Designing a minibinder against ribosomal RNA large subunit methyltransferase H

The target is ribosomal RNA large subunit methyltransferase H from Clostridia.

Target sequence: MKCTFLCVGKLKEDYTKKAVADYCTRLSKYCKTDVIEVPESDIAGEGEALLKKLPERCYLIALDLHGRMLDSVEFARLLDREMTRGASHFVFVIGGSDGIASGVTDKADFRLCLSPMTFTHQMTRVILAEQLYRSMKILAGETYHK

Starting design, a 69-residue minibinder: VRGWESFTLDELKQSLALYEARRRNPRRERAANAGRASPEQKAEWAEEARLTEEIIAEIRQLIAEKEAQ

This is the structural model for those sequences.
């Protein structure tokens, strides 16, 4: 199984770089992980760049403040269900400061809201990487989530 | 399915290990042992187990093909 973080912009803060790298290393026990970054621009240009980077076959999850909120167990169960249905590659799209173009969110198989609070795209990537790791621990029946 | 054919040998082996680990579902096992699983839940779990075995078999076949090259 593969997991891709498809992100607008780069991690600029050292602590976010270290945190994402740490969780991706932990995730590497369960799946192949990678990060694809597209340049920050306007919402239409970002959307076009994101669409160009989408794999042909993936389960697309867009991070969207108007999406559905899940707790950690529900998120793990979403991944488990889709893996059972044959999803081999999950792609998580994280937009820039103005969100994600509708052309991208309309293609999403699931629109996920992490919180009604607003996070930077850098912090969103950290939180998502941690929740993905937590999901793998939940699905394996391993102690991490209490 | 067609997505698995694009994976490298290492990625297939990792995916196989992940799907094999998912065969052991402690949450379902605890619910079944305690008599808390409805017939509908048991049927759903049986179908999920069947689909998981189909995926495992597909990944194993692709590994065997790549190792034979």
């Amino acid at each position: 199984m593969k997991c891709t973080f498809l992100c607008v912009g780069k991690l600029k803060e050292d602590y976010t770089k270290k945190a994402v790298a740490d969780y991706c290393t932990r995730l590497s026990k369960y799946c192949k992980t990678d990060v694809i970054e597209v340049p920050e621009s306007d919402i239409a240009g970002e959307g076009e760049a994101l669409l160009k980077k989408l794999p042909e076959r993936c389960y697309l999850i867009a991070l969207d403040l108007h999406g559905r909120m899940l707790d950690s167990v529900e998120f793990a169960r979403l991944l488990d269900r889709e893996m059972t249905r044959g999803a081999s590659h999950f792609v998580f799209v994280i937009g820039g400061s103005d969100g994600i173009a509708s052309g991208v969110t309309d293609k999403a198989d699931f629109r996920l809201c992490l919180s009604p609070m607003t996070f930077t795209h850098q912090m969103t990537r950290v939180i998502l990487a941690e929740q993905l790791y937590r999901s793998m621990k939940i699905l394996a029946g391993e102690t991490y989530h209490k | 399915v067609r997505g698995w054919e694009s994976f490298t040998l290492d990625e297939l082996k990792q995916s196989l290990a992940l799907y094999e680990a998912r065969r052991r579902n402690p949450r379902r096992e605890r619910a079944a042992n305690a008599g808390r699983a409805s017939p509908e839940q048991k049927a759903e779990w049986a179908e999920e187990a069947r689909l998981t075995e189909e995926i495992i078999a597909e990944i194993r076949q692709l590994i065997a093909e790549k190792e034979a090259q």

All structures and binding outcomes here are computed, and none is measured.

The binder's opening loop lays W4 and F7 against target M1 and S88. Along its first helix, E11 forms a salt bridge with target K2, Q14, S15 and Y19 hydrogen-bond to the target backbone, L18 rests among hydrophobic side chains, and R22 pairs with target D80. From the second helix, E48, L51 and I55 gather around target T84. Each candidate makes one replacement in the best design so far.

1. Problem. Binder L18, in the first helix, packs against target M1, Y30 and M83. Which direction does predicted binding move with L18V?

Solution. It stays about flat, and leucine is retained. Valine reaches only target Y30, which binder Q14 stops touching. The shorter side chain apparently preserves enough hydrophobic packing.

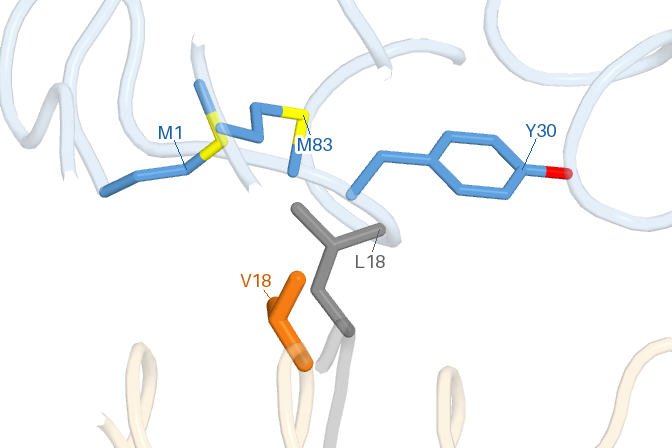
L18V beside target M1, Y30 and M83, with the old side chain gray, the new one orange and target residues blue. Throughout, dashed lines are the polar contacts of just the one model drawn; only those that persist from model to model count as bonds in the text.

2. Problem. Binder R2, in the opening loop, lies against target R57, bringing like charges together. Is R2Q predicted to improve binding, or is it a liability?

Solution. Neither; it is about neutral, and arginine stays. Glutamine rests on target G86 instead. Removing the like-charge pairing brings no clear gain, perhaps because a flexible terminus already softens the repulsion.

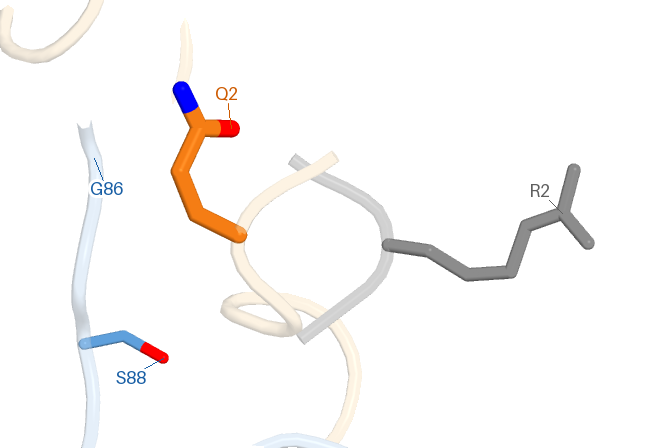
An overlay of R2Q near target G86 and S88.

3. Problem. Binder I55, in the second helix, packs against target T84. What is the predicted binding consequence of I55N?

Solution. Improvement, and N55 is carried forward. Asparagine hydrogen-bonds to the backbone of target T84, while binder V1 gains contact with target R57 and binder R22 with target L139. Binder R27 also leaves the like-charged target R77. The amide probably satisfies a backbone group that isoleucine could only cover.

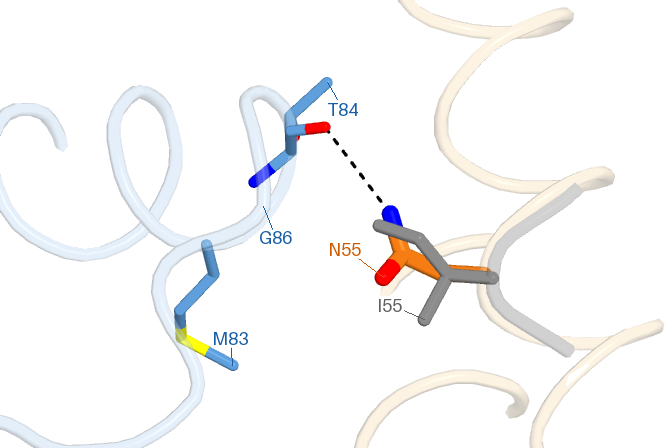
I55N beside target M83, T84 and G86.

4. Problem. Binder Q61, further along the second helix, makes no lasting contact with the target. How would you summarise predicted binding for Q61R?

Solution. Essentially unaltered, so glutamine stays. Arginine finds no partner either, and the position seems too remote for its charge to matter.

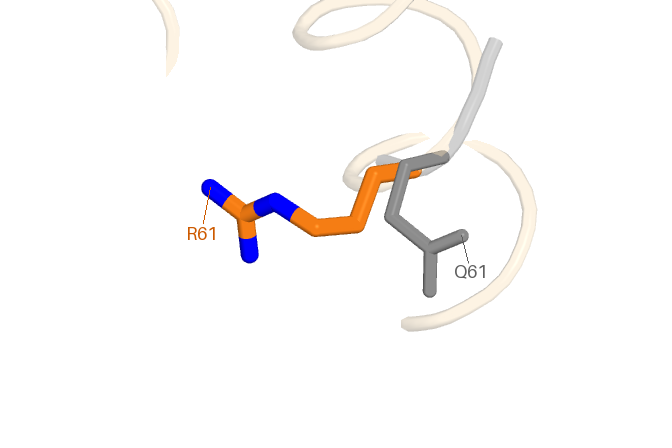
Q61R, with no target residue near enough to draw.

5. Problem. Binder G3, in the opening loop, only grazes target R57 and S88. Which way does G3L move predicted binding?

Solution. Sharply downward, so glycine stays. Leucine packs against target R57, but binder E5 loses its salt bridge to that residue. Binder E48 gains a salt bridge to target R77, while binder R28 approaches the same positive charge. The loop may need glycine's small size or backbone freedom to sit well.

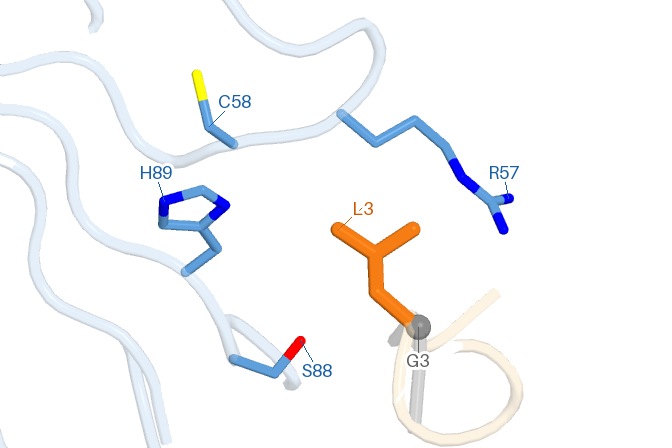
G3L among target R57, C58, S88 and H89.

6. Problem. Binder E5, in the same loop, forms a salt bridge with target R57. Is E5F expected to help binding or to hinder it?

Solution. It is a predicted liability, and glutamate stays. Phenylalanine makes no persistent target contact. A new hydrogen bond from the backbone of binder G3 to target S88 apparently cannot make up for the lost charge pair.

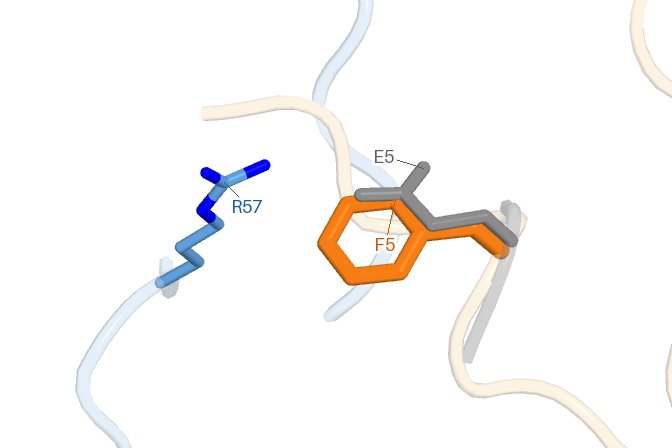
E5F near target R57.

7. Problem. Binder N55 hydrogen-bonds to the backbone of target T84. What verdict describes the predicted effect of N55D on binding?

Solution. Decline, and a large one; asparagine stays. The candidate has no reliably placed complex, so its contacts are unknown. Aspartate has nearly the same shape but cannot donate a hydrogen bond, and unlike the original isoleucine it would probably press a negative charge against a backbone carbonyl.

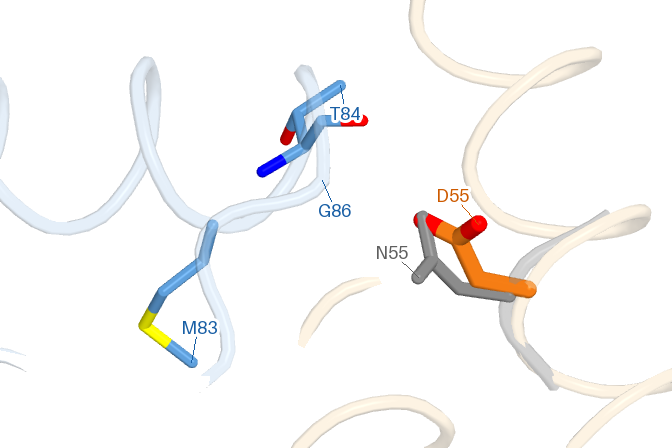
An overlay of N55D beside target M83, T84 and G86.

8. Problem. Binder E29, in the first helix, has no regular partner on the target. What is the short verdict on predicted binding for E29F?

Solution. Enhanced binding, and F29 is carried forward. The ring packs against target R77, and binder R28 gains a salt bridge with target D80. Aromatic rings sit well against arginine, and removing a negative charge near D80 may also help.

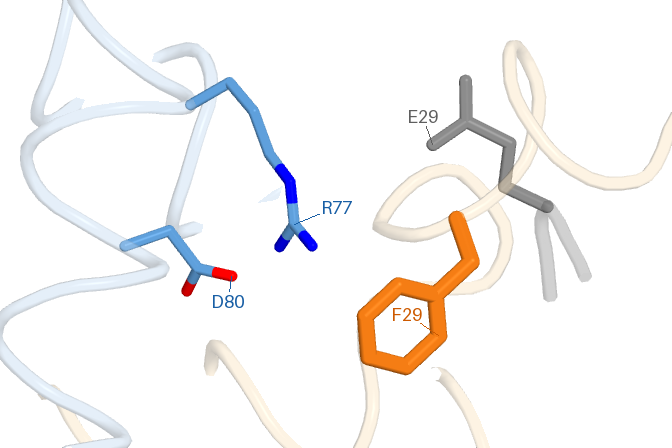
An overlay of E29F near target R77 and D80.

9. Problem. Binder V1, at the tip of the opening loop, brushes target R57 and G86. Where does predicted binding go with V1M?

Solution. Nowhere much, so valine stays. The methionine merely skims target R57, suggesting that the chain end is too loosely held to use a longer side chain.

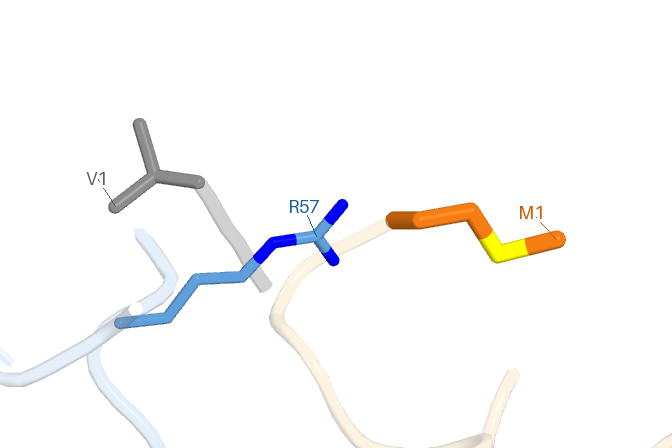
An overlay of V1M near target R57.

10. Problem. Binder N25, in the first helix, hydrogen-bonds to the backbone of target I138 and L139 and touches G141. Does N25F improve predicted binding, or is it a liability?

Solution. It is a severe liability, and asparagine stays. Phenylalanine packs against target A76, R77, D80, I138 and L139 but cannot make the amide's hydrogen bonds. Binder Q14 loses its bond to the target C31 backbone, and binder R28 trades its salt bridge with target D80 for a bond to the I138 backbone. Binder E44 newly pairs with target R85. Broader packing seems a poor substitute for a precise polar fit.

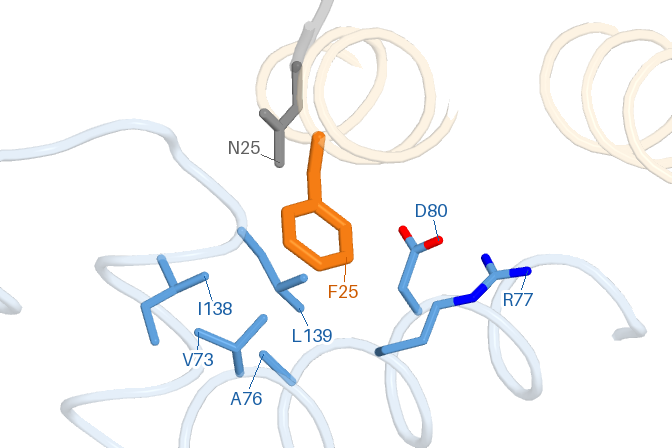
An overlay of N25F among target V73, A76, R77, D80, I138 and L139.

11. Problem. Binder S15, in the first helix, hydrogen-bonds to the backbone of target M1. What is the predicted binding consequence of S15W?

Solution. Collapse, so serine stays. No dependable binding arrangement emerges. Tryptophan is probably too bulky for a spot where the helix runs close to the target backbone.

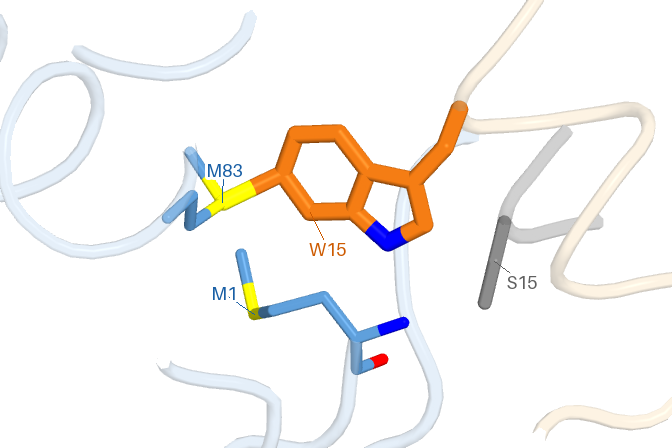
S15W beside target M1 and M83.

12. Problem. Binder L51, in the second helix, packs against target T84. How would you sum up predicted binding for L51H?

Solution. Greatly reduced, and leucine stays. Histidine still touches target T84, but binder Y19 loses its hydrogen bond to the target A87 backbone. A flat, polar ring may disturb the packing that positions Y19, though the contacts alone hardly explain so large a drop.

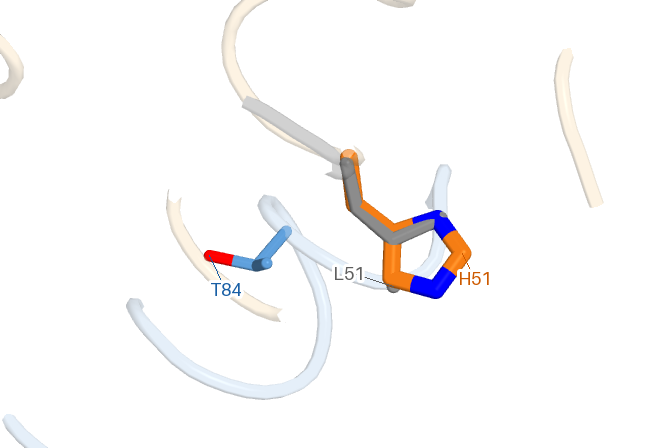
L51H beside target T84.

13. Problem. Binder S15 still bonds to the backbone of target M1. Which direction does predicted binding take with S15F?

Solution. Steeply downward, so serine again stays. As with tryptophan, the binder cannot be placed with confidence. Both rings remove the hydroxyl and add bulk, so either change could be responsible.

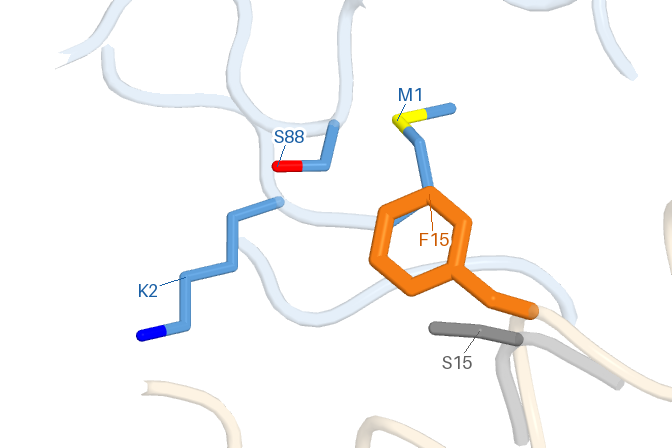
An overlay of S15F beside target M1, K2 and S88.

14. Problem. Binder R2 now rests against target G86. Is R2K a predicted improvement in binding, or a liability?

Solution. Neither, and arginine is kept. Lysine holds the contact with target G86 and adds a backbone-to-backbone hydrogen bond there, while binder V1 touches target C58. Since arginine, glutamine and lysine perform alike, this side chain probably matters little.

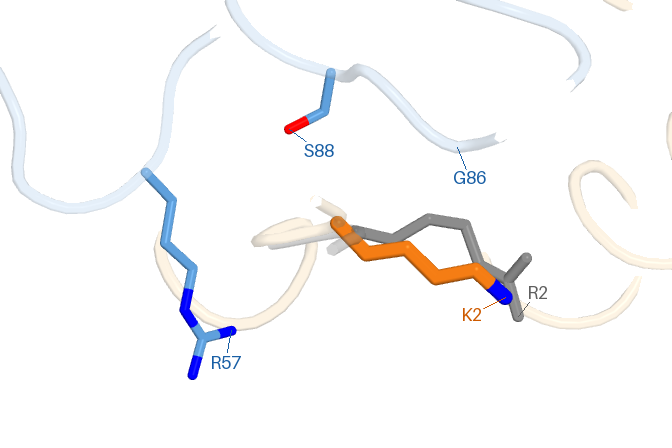
R2K near target R57, G86 and S88.

15. Problem. Binder Y19, in the first helix, packs against target M83 and hydrogen-bonds to the backbone of target A87. Which word captures the predicted effect of Y19Q on binding?

Solution. Decline, so tyrosine stays. Glutamine scarcely reaches target M83 and misses A87. Binder W4 loses contact with target M1, although binder E11 gains packing against target K2. Tyrosine likely suits the site because it combines a broad ring with a far-reaching hydroxyl.

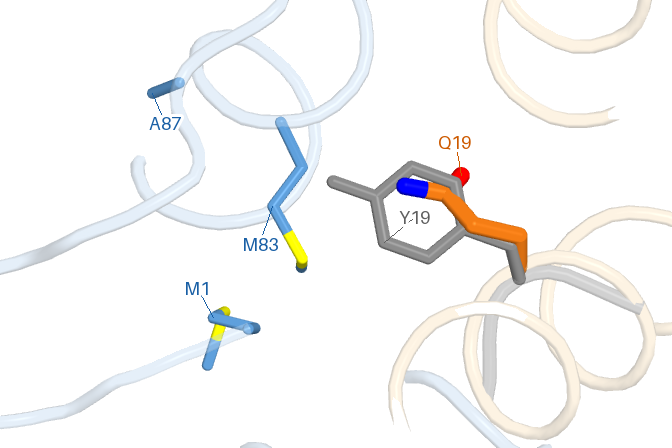
Y19Q beside target M1, M83 and A87.

16. Problem. Binder P26, in the first helix, has no sustained target contact. How is predicted binding best summarised for P26H?

Solution. Enhanced, and H26 is carried forward. Histidine packs against target D80 and hydrogen-bonds to it, while binder R28 gives up its salt bridge there. Binder S15 also gains packing against target M1. The direct bond probably helps, and removing a proline may steady the helix.

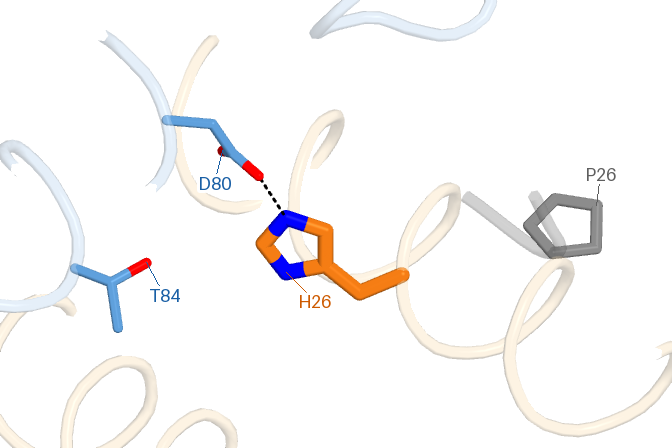
An overlay of P26H near target D80 and T84.

17. Problem. Binder R22, in the first helix, forms a salt bridge with target D80, hydrogen-bonds to its backbone and to target T84, and packs against target M83 and L139. Which way does predicted binding move with R22E?

Solution. Far downward, and arginine stays. The candidate yields no trustworthy pose. Reversing the charge would turn attraction to target D80 into repulsion and remove arginine's hydrogen-bond donors.

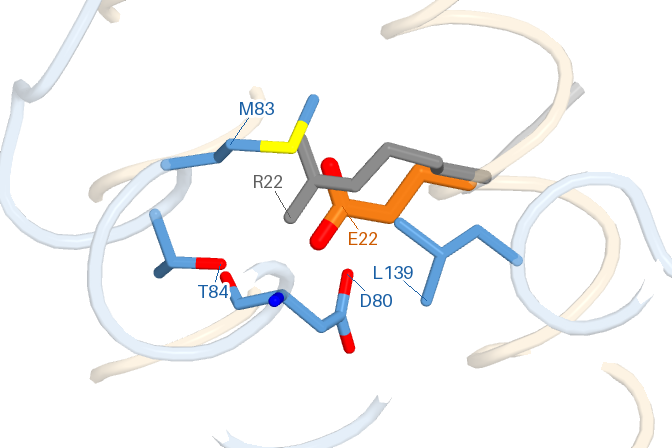
An overlay of R22E among target D80, M83, T84 and L139.

The best design overall is candidate 16, which carries I55N, E29F and P26H. It is predicted to bind far better than the start, with a confidently modelled interface.

Final sequence: VRGWESFTLDELKQSLALYEARRRNHRRFRAANAGRASPEQKAEWAEEARLTEENIAEIRQLIAEKEAQ

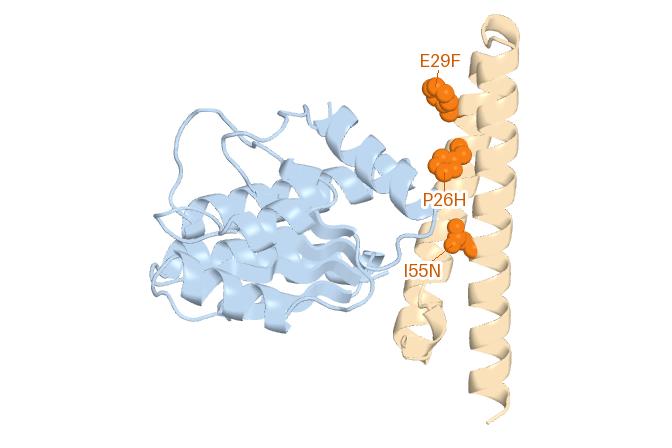
The whole final complex, with the target pale blue, the binder pale orange and side chains that differ from the start as orange spheres.

The predictions favor a binder that meets target D80 and the exposed backbone with well-placed hydrogen-bond donors. That means arginine at binder position 22 and histidine at 26 for D80, asparagine at 25 for target I138 and L139, asparagine at 55 for target T84, and a small serine at 15 for target M1.

Around these, they favor hydrophobic packing: tyrosine at 19 on target M83, leucine at 51 on target T84, and leucine or valine at 18. Binder W4, F7, E11 and Q14 also remain in the interface, though their importance is untested. Glycine at 3, glutamate at 5 and phenylalanine at 29 are preferred to the alternatives tried, even though none is among the final model's main contacts. Positions 1, 2 and 61 appear tolerant.

The changes predicted to weaken binding, and so to avoid, are negative charge at 22 or 55, added bulk at 3, 15 or 25, an aromatic ring in place of the charge at 5, and the polar substitutes tried at 19 and 51.